# An antibody Fv against a phenylacetic acid degradation protein

The surface we are looking at is a stretch of beta sheet and its adjoining loops, where hydrophobic side chains lie among charged and polar ones. It belongs to a phenylacetic acid degradation protein from a Gammaproteobacteria bacterium, and an antibody Fv covers it with loops from both chains.

Here is the target: MTGTAMDVFKQDNYAAHLGLEIVEINEGSSLVKMPIRPFHLNGGGRVHGGALLSLADLALAAAAISRGDYGSAVSVQMNFMKGATEGTLWARGIELSSGRSIRHYQVSVEDDNQTLIGSFQGTVYLMQNPDKLLNKSQQKK

And here is the starting Fv: VH: QVQLQESGPGLVEPSGTLSLTCAVSGGPMGGDTYLTWVRQTPGTGLEWIGEINYKGNTNYNPSLKSRVTISVDKSKNQFSLKLSSVIAADTAAYYCARSNRLYRSLDYWGQGTLVTVSS VL: DIQMTQSPSSLSASVGDRVSITCRASQNVFLMLNWYQQKPGKAPKLLINAANKLHSGVPSRVSGSGSGTDFTLTISSLQSEDFATYYCQQVFIAPYTFGQGTKVEIK

Co-folded model of the target and the binder:
């Protein structure tokens, strides 16, 4: 993963607010974690579906950008399978196809025991423009 | 780099407890890194037994869950396998390994140790 | 449990040959499948992560393909050091089951 891709993730204020942490990125794959905090919980005391979706979305984005390219999610879908209340949640993103422009990703969200909490699929449109991404980052700084 | 080494008795009596230790060296391991036991026989091939991380989270093969305990000693950088009420079918080569968290692949393996269950 | 079936059980080939080994899962495992090589008297050695991602230090003549339920390991130009038994392993849902192995013998 290039330094440009990491700079984009460092500027993700929403991910920082949720306490999302990118653990590893490699060639269309990603691992992201979210330590569960009280502000993640819904009224029933379980992690909010929106927090689960946001965790999976960052894993999608990290997997897509891991090749140094800029990309935008054009479709996502998540199934919420099991509630979580404590510990850390993990999102593992894996690229289903190696296409140059349109790529599909599977993201699994699991607890510390690797129990499946939710499943997520996403489609990303990739645009390869590293100079444009670097210029935007430098101009904002 | 990371090295794993199994140790323990090579012979166990039927109905006894198989007990093995895996020493991990060659670098620090994160609290979320999984350490795995796998066994191998000519008749059943490779069989995943279970895993543990340094926080103590475990996951066991359901077929062995009632008899298996995996534990970790962070101060010695070791983890262990205990399999109770052993039978002849538990005779196997036992391996410890490290799980790559991103892919769940076993990227470092010990050399393995043969454990025989016989009277 | 997800059952993993490898084919063939054994094969014989000459140095330079292209060989392929298949692995079939009893249900969808997406890309959560890894490949290992094991030589007599040694522990298995990781070859392929996530169906098609070559592990560090593995020769480029080794490759993986497939997704879902059907996977293939290919050695494009067999070398003498490729004599071994090869295993697939699904890592989608525990227990993380292995295939029964495919023995590759050099003629």
């Amino acid at each position: 993963m290039t330094g440009t891709a990491m700079d984009v993730f460092k500027q993700d204020n929403y991910a920082a607010h949720l306490g999302l942490e990118i653990v590893e990125i490699n060639e269309g794959s990603s691992l992201v974690k979210m330590p569960i905090r009280p502000f993640h919980l819904n009224g029933g005391g379980r992690v909010h579906g929106g927090a689960l979706l946001s965790l999976a979305d960052l894993a999608l984005a990290a997997a897509a950008i891991s090749r140094g390219d800029y990309g935008s999610a054009v479709s996502v879908q998540m199934n919420f399978m099991k509630g979580a209340t404590e510990g850390t949640l993990w999102a593992r993103g894996i690229e289903l196809s190696s296409g140059r422009s349109i790529r599909h990703y599977q993201v699994s969200v699991e607890d510390d025991n690797q129990t499946l909490i939710g499943s997520f699929q996403g489609t990303v449109y990739l645009m390869q423009n590293p100079d444009k991404l670097l210029n935007k980052s430098q101009q904002k700084k | 780099q990371v090295q794993l080494q199994e140790s323990g008795p090579g012979l166990v009596e039927p109905s006894g407890t198989l007990s093995l230790t895996c020493a991990v060296s060659g670098g620090p391991m994160g609290g979320d890194t999984y350490l795995t036991w796998v066994r191998q026989t000519p008749g059943t091939g490779l069989e995943w037994i279970g895993e543990i991380n340094y926080k103590g989270n475990t996951n066991y093969n359901p077929s062995l869950k009632s008899r298996v305990t995996i534990s970790v000693d962070k101060s010695k950088n070791q983890f262990s396998l205990k399999l109770s009420s052993v039978i002849a079918a538990d005779t196997a080569a036992y391996y410890c390994a490290r799980s790559n968290r991103l892919y769940r692949s076993l990227d470092y393996w010990g050399q393995g140790t043969l454990v025989t269950v016989s009277s | 449990d997800i059952q993993m079936t490898q084919s063939p059980s054994s094969l014989s080939a000459s140095v330079g040959d292209r060989v392929s080994i298949t692995c079939r899962a009893s249900q969808n495992v997406f890309l959560m499948l890894n490949w290992y090589q094991q030589k007599p008297g040694k522990a298995p050695k990781l070859l392929i992560n996530a169906a098609n991602k070559l592990h560090s230090g593995v020769p480029s003549r080794v490759s993986g393909s497939g997704s879902g339920t059907d996977f293939t390991l290919t050695i494009s130009s067999l070398q003498s050091e490729d004599f071994a038994t090869y295993y697939c392993q699904q890592v989608f849902i525990a227990p993380y089951t292995f295939g029964q192995g495919t023995k590759v013998e050099i003629k």

Numbering runs sequentially along each chain. Every structure and every effect on binding comes from computer prediction, with no laboratory measurement behind it. We compare each mutant with the baseline, the best design so far.

## Around the target's Arg92 and Ile94

When it comes to heavy-chain Arg104Gly + light-chain Lys53Arg, predicted binding gets far worse. Arg104 forms a salt bridge with the target's Glu110 and a hydrogen bond with Gln114, while Lys53 hydrogen-bonds to the target's Glu27 backbone. The mutant has no reliable pose. Glycine cannot replace arginine's side-chain bonds, but either mutation could contribute.

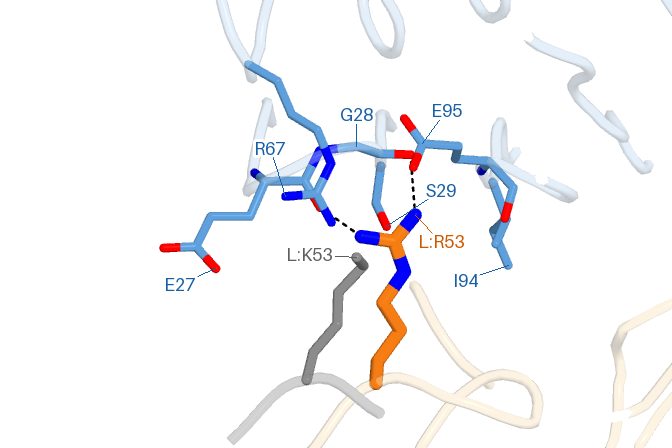
Light-chain Lys53Arg near Glu27, Arg67 and Glu95, with the old side chain gray, the new one orange and target residues blue. Only one of the repeated predictions is pictured each time, with dashes for its possible hydrogen bonds; the text goes by what most predictions agree on, which may be fewer bonds.

Predicted binding by the heavy-chain Arg104Ser mutant trails that of the baseline. Serine hydrogen-bonds to the target's Arg92 and Gln114, and removes a positive charge beside Arg92. But the Glu110 salt bridge goes, and neighbouring contacts rearrange. That bridge seems worth the nearby repulsion.

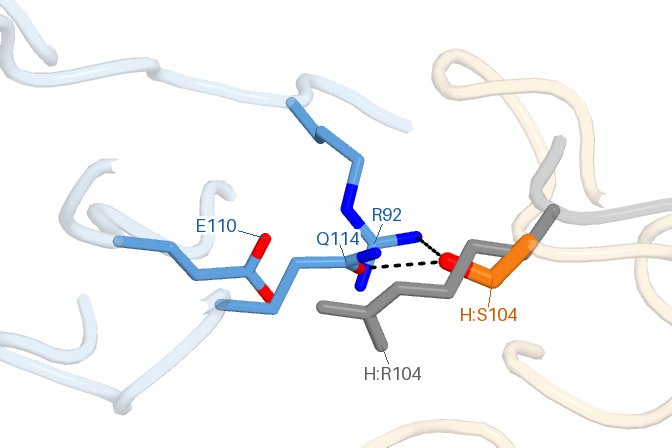
Heavy-chain Arg104Ser with the target's Arg92, Glu110 and Gln114.

Benchmarked against the baseline, light-chain Leu31Ile ranks lower for predicted binding. Leucine rests on the target's Ile94 and Leu96, while the mutant cannot be placed with confidence. Isoleucine is similarly hydrophobic but branches nearer the backbone, where its bulk may fit poorly.

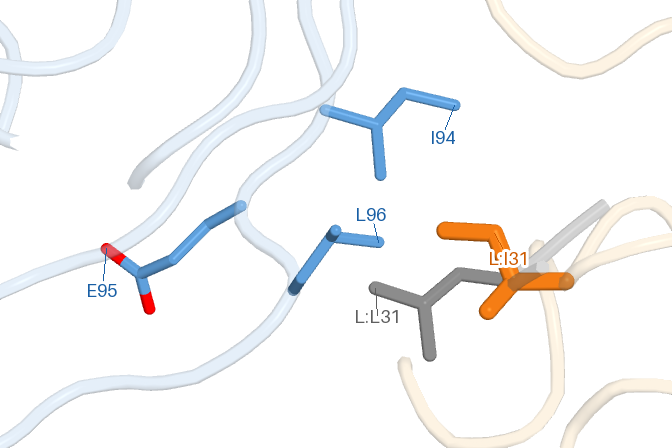
Light-chain Leu31Ile with the target's Ile94, Glu95 and Leu96.

## The strands beneath CDR-H3

Taken alone, heavy-chain Leu102Asp is predicted to bind far less tightly. Leucine lies across the target's Glu24, Ser29, Ser30 and Leu31, and its backbone hydrogen-bonds to Arg92. No dependable pose emerges for aspartate, which probably loses that packing and brings a negative charge close to Glu24.

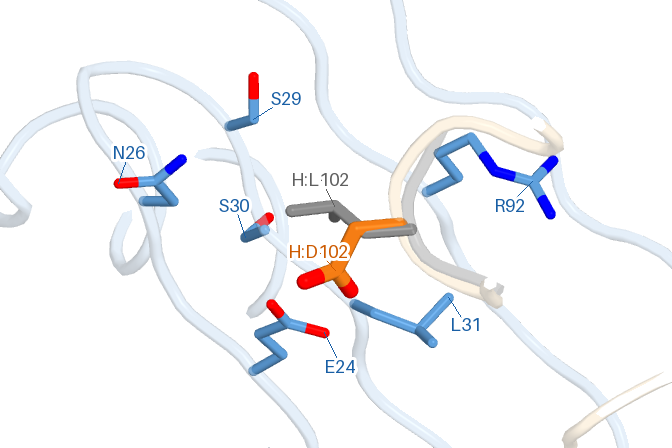
Heavy-chain Leu102Asp, laid onto the earlier design's pose, near the target's Glu24, Ser29, Leu31 and Arg92.

With heavy-chain Asn59Gly + Leu102Gly, the Fv is expected to bind far less tightly. Asn59 only grazes the target's Asn113, whereas Leu102 is closely packed. The pose becomes uncertain. We might suspect the missing leucine, though this pair cannot separate the effects.

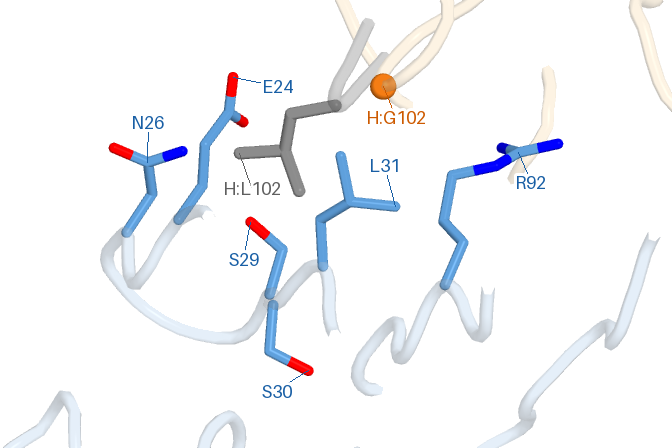
Heavy-chain Leu102Gly near the target's Glu24, Ser29, Leu31 and Arg92.

## The target's Asp112 loop

Now, for heavy-chain Glu51Arg, predicted binding gets far worse. Glutamate accepts a hydrogen bond from the target's Gln114. Arginine is longer, oppositely charged and a hydrogen-bond donor, so it probably cannot fill that role, and the model finds no convincing pose.

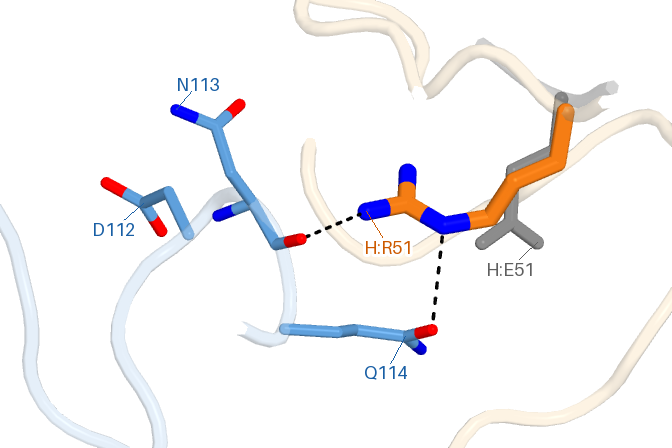
Heavy-chain Glu51Arg with the target's Asp112, Asn113 and Gln114.

Computed binding by heavy-chain Asn53Asp falls far behind that of the baseline. Asparagine just brushes the target's Asp112, and the mutant has no settled pose. The shape hardly changes, so repulsion between the two aspartates is a plausible cause.

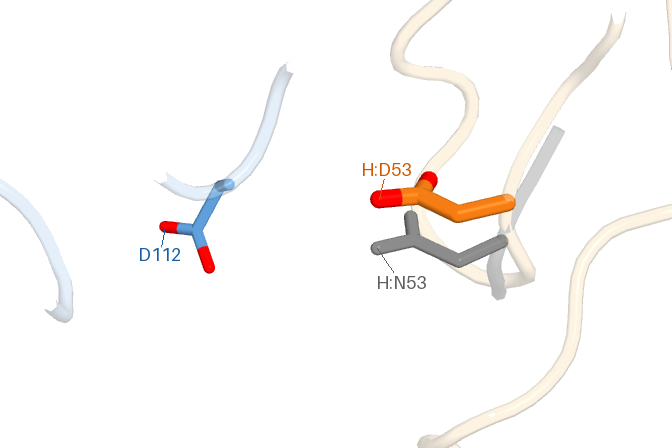
Heavy-chain Asn53Asp beside the target's Asp112.

Set against the baseline, heavy-chain Asn57Thr ranks lower for predicted binding. Asparagine leans on the target's Asp112, while threonine contacts and hydrogen-bonds to Asn113. Light-chain Phe30 also loses touch with the target's Gln106. The new bond apparently fails to repay the lost packing.

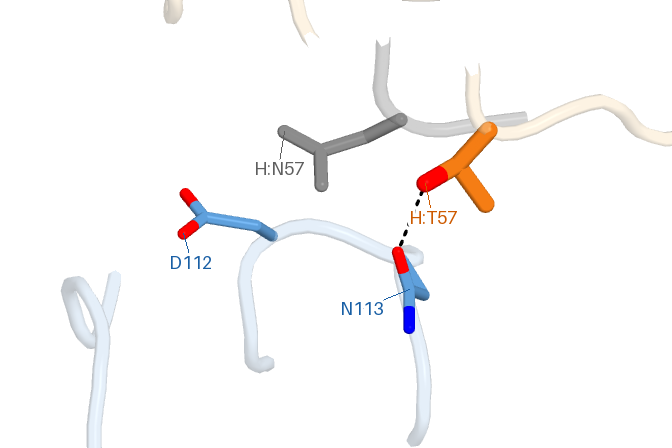
Heavy-chain Asn57Thr with the target's Asp112 and Asn113.

## CDR-H3 and CDR-L1 on the sheet

On its own, heavy-chain Leu102Ile is predicted to bind far less tightly. Even this isomer yields no trustworthy pose. The patch around the target's Ser29 and Leu31 seems to need leucine's particular shape as well as its hydrophobicity.

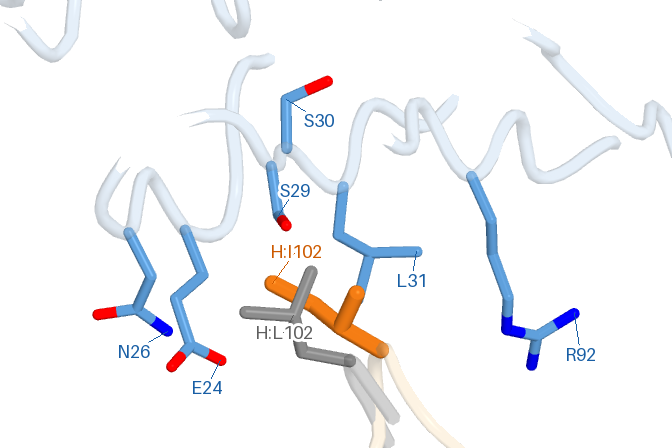
Heavy-chain Leu102Ile near the target's Glu24, Ser29, Leu31 and Arg92.

With light-chain Phe30Trp, the Fv is expected to bind about as tightly as before. Phenylalanine touches the target's Gln106, and the larger ring also reaches Leu96 and Gln121. The extra contact brings no clear benefit, so we keep phenylalanine.

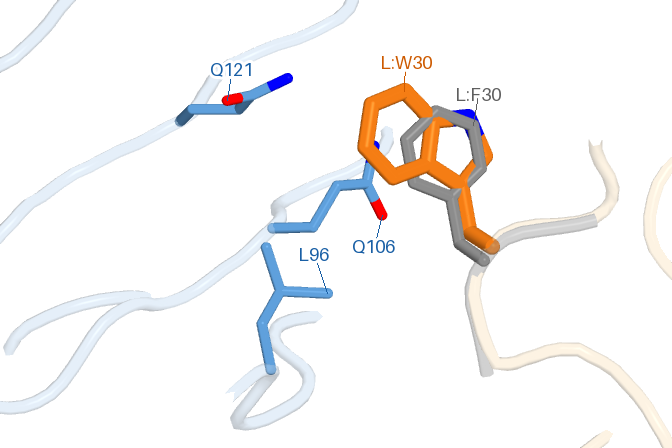
Light-chain Phe30Trp with the target's Leu96, Gln106 and Gln121.

As for heavy-chain Arg104Gln + light-chain Phe30Tyr, predicted binding gets far worse. Neutral glutamine cannot form the salt bridge to the target's Glu110, and tyrosine adds a hydroxyl to the ring beside Gln106. The loss echoes the other Arg104 mutants, but we have no reliable pose and cannot apportion blame.

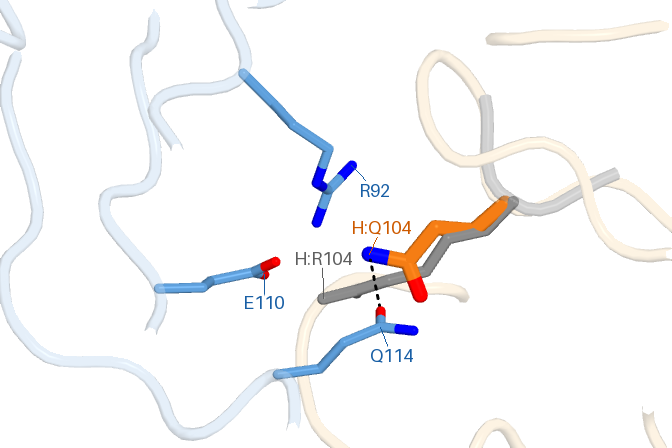
Heavy-chain Arg104Gln with the target's Arg92, Glu110 and Gln114.

Modelled binding by heavy-chain Arg101Val + light-chain Phe30His trails the baseline by a long way. Arg101 lies against the target's Leu31 and Trp90, and its backbone bonds to Arg92. Valine is shorter and might distort that loop, while histidine puts a smaller, more polar ring by the target's Gln106. The pose is unresolved, and either could be responsible.

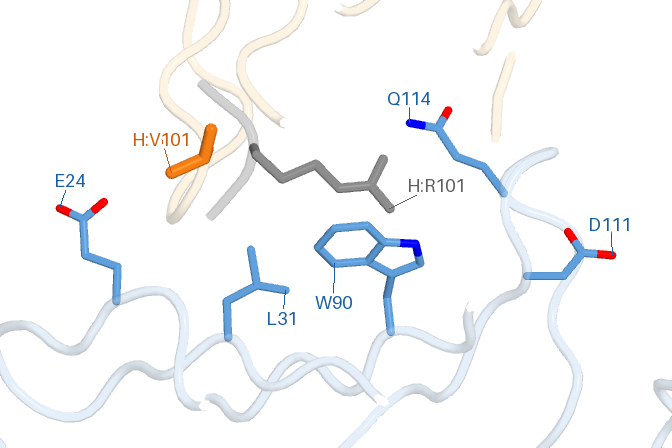
Heavy-chain Arg101Val near the target's Glu24, Leu31, Trp90 and Gln114.

## The light-chain loops

Benchmarked against the baseline, light-chain Phe92Tyr ranks higher for predicted binding. Phenylalanine skims the target's Ser108, and tyrosine skims Leu116, which explains little. Elsewhere, heavy-chain Tyr103 gains a hydrogen bond to the target's Asn26 backbone, and light-chain Lys53 settles against Glu27, so the benefit may be indirect. This mutant becomes the baseline.

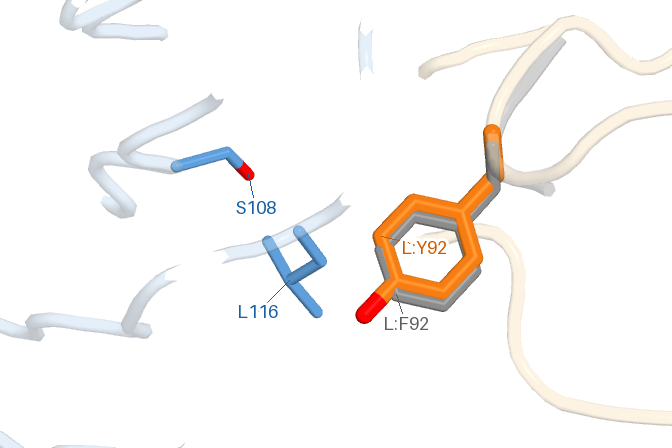
Light-chain Phe92Tyr with the target's Ser108 and Leu116.

Taken together, light-chain Val29Ile + Leu31Ala are predicted to make the Fv bind far more tightly. Position 29 has no lasting target contact with either side chain, and alanine still touches the target's Ile94, as leucine does. Light-chain Phe30 now reaches the target's Leu96, light-chain Ala50 meets Ile94, and heavy-chain Leu102 meets Asn26. Some heavy-chain contacts go, including Asp32's salt bridge to the target's Lys33 and Arg101's packing against Trp90.

Less bulk at position 31 may let the Fv sit closer, which would fit the earlier loss with isoleucine there. But Val29Ile could be reshaping the loop, so neither gets sole credit. We carry both forward alongside Tyr92.

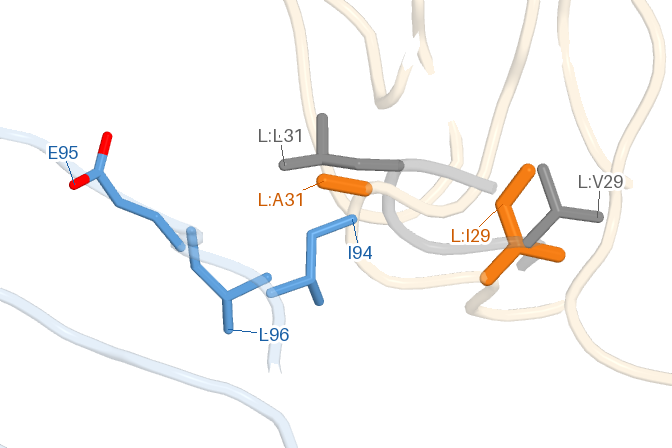
Light-chain Val29Ile + Leu31Ala with the target's Ile94, Glu95 and Leu96.

With light-chain Asn52Ser, the Fv is expected to bind about as tightly as the baseline. Neither side chain holds a contact with the target. Light-chain Ala31 and Lys53 lose their packing against the target's Ile94 and Glu27, at no evident cost. Asparagine stays.

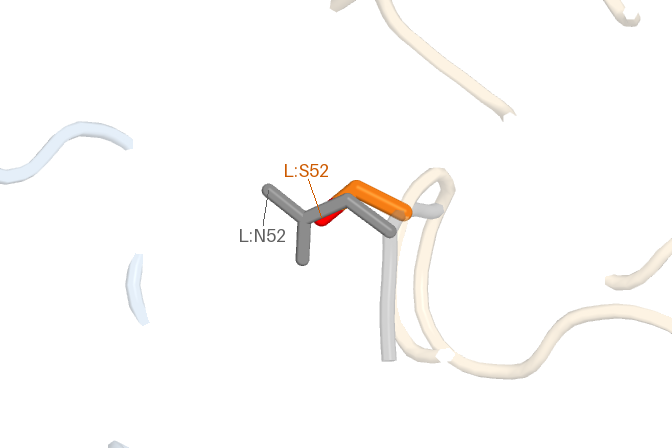
Light-chain Asn52Ser, with no target residue close enough to draw.

## The tip of CDR-H3

Now, when it comes to heavy-chain Tyr103Leu, predicted binding gets worse. Tyrosine hydrogen-bonds to the target's Asn26 and rests on Ser29, whereas leucine only brushes Ser29, Arg92 and Ile94. Heavy-chain Arg104 gains packing against Arg92, but heavy-chain Leu102 leaves Asn26, and light-chain Ala31 and Ala50 leave Ile94. Tyrosine's ring and hydroxyl may help seat both chains.

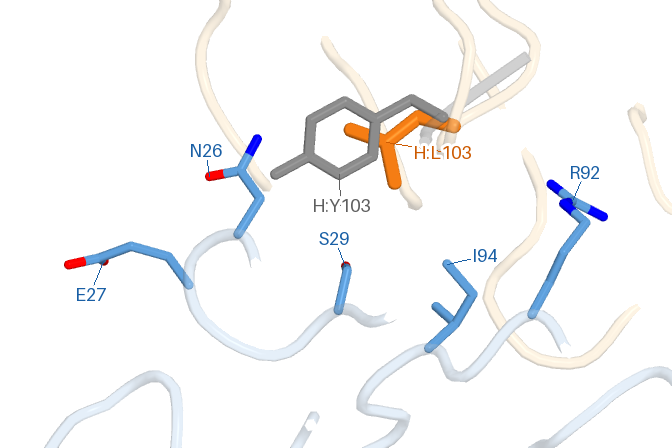
Heavy-chain Tyr103Leu near the target's Asn26, Ser29, Arg92 and Ile94.

Predicted binding by heavy-chain Leu102Gly falls far below that of the baseline. Leucine here covers the target's Glu24, Asn26, Ser29 and Ser30, and without it no credible pose remains. Glycine alone is therefore enough for a large loss in this background, probably by emptying the patch and loosening the loop.

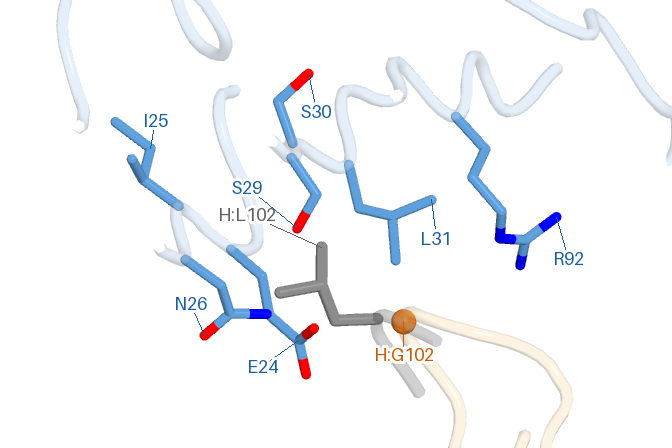
Heavy-chain Leu102Gly near the target's Glu24, Asn26, Ser29, Ser30 and Arg92.

## What this surface wants

The best design overall carries light-chain Val29Ile + Leu31Ala + Phe92Tyr, with the heavy chain unchanged. Its modelled interface is confident, and it is predicted to bind far better than the starting Fv.

Here is its sequence: VH: QVQLQESGPGLVEPSGTLSLTCAVSGGPMGGDTYLTWVRQTPGTGLEWIGEINYKGNTNYNPSLKSRVTISVDKSKNQFSLKLSSVIAADTAAYYCARSNRLYRSLDYWGQGTLVTVSS VL: DIQMTQSPSSLSASVGDRVSITCRASQNIFAMLNWYQQKPGKAPKLLINAANKLHSGVPSRVSGSGSGTDFTLTISSLQSEDFATYYCQQVYIAPYTFGQGTKVEIK

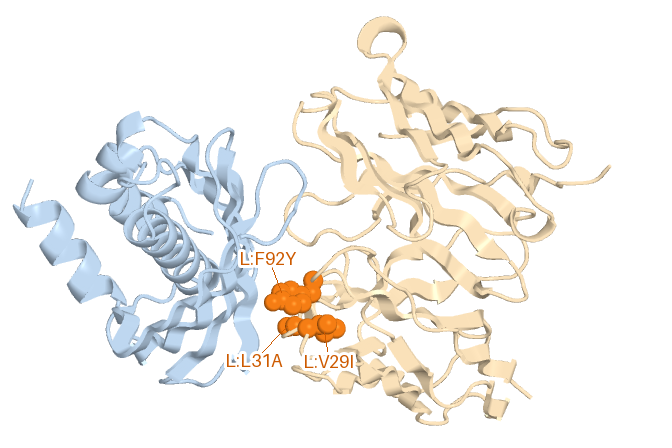
The final complex, with the target pale blue, the binder pale orange and the side chains that differ from the start as orange spheres.

The predictions favor an intact CDR-H3 at the centre. In the heavy chain, that means leucine at 102 over the target's Glu24, Asn26, Ser29 and Ser30, tyrosine at 103 bonding to Asn26, and arginine at 104 pairing with Glu110. The backbones of heavy-chain Arg101 and Leu102 hold the target's Arg92. Along the target's Asp112 loop, they favor heavy-chain Glu51 as a partner for Gln114, and neutral asparagines at 53 and 57.

In the light chain, they favor a small alanine at 31 against the target's Ile94, tested only together with isoleucine at 29, and tyrosine at 92 by the target's Leu116. Light-chain position 30 accepts phenylalanine or tryptophan, and 52 accepts asparagine or serine, each pair compared in just one background.

They argue against replacing heavy-chain Leu102, even with isoleucine, giving up the Glu110 salt bridge, reversing the charge at heavy-chain 51, putting an acid at heavy-chain 53 beside the target's Asp112, or placing isoleucine at light-chain 31.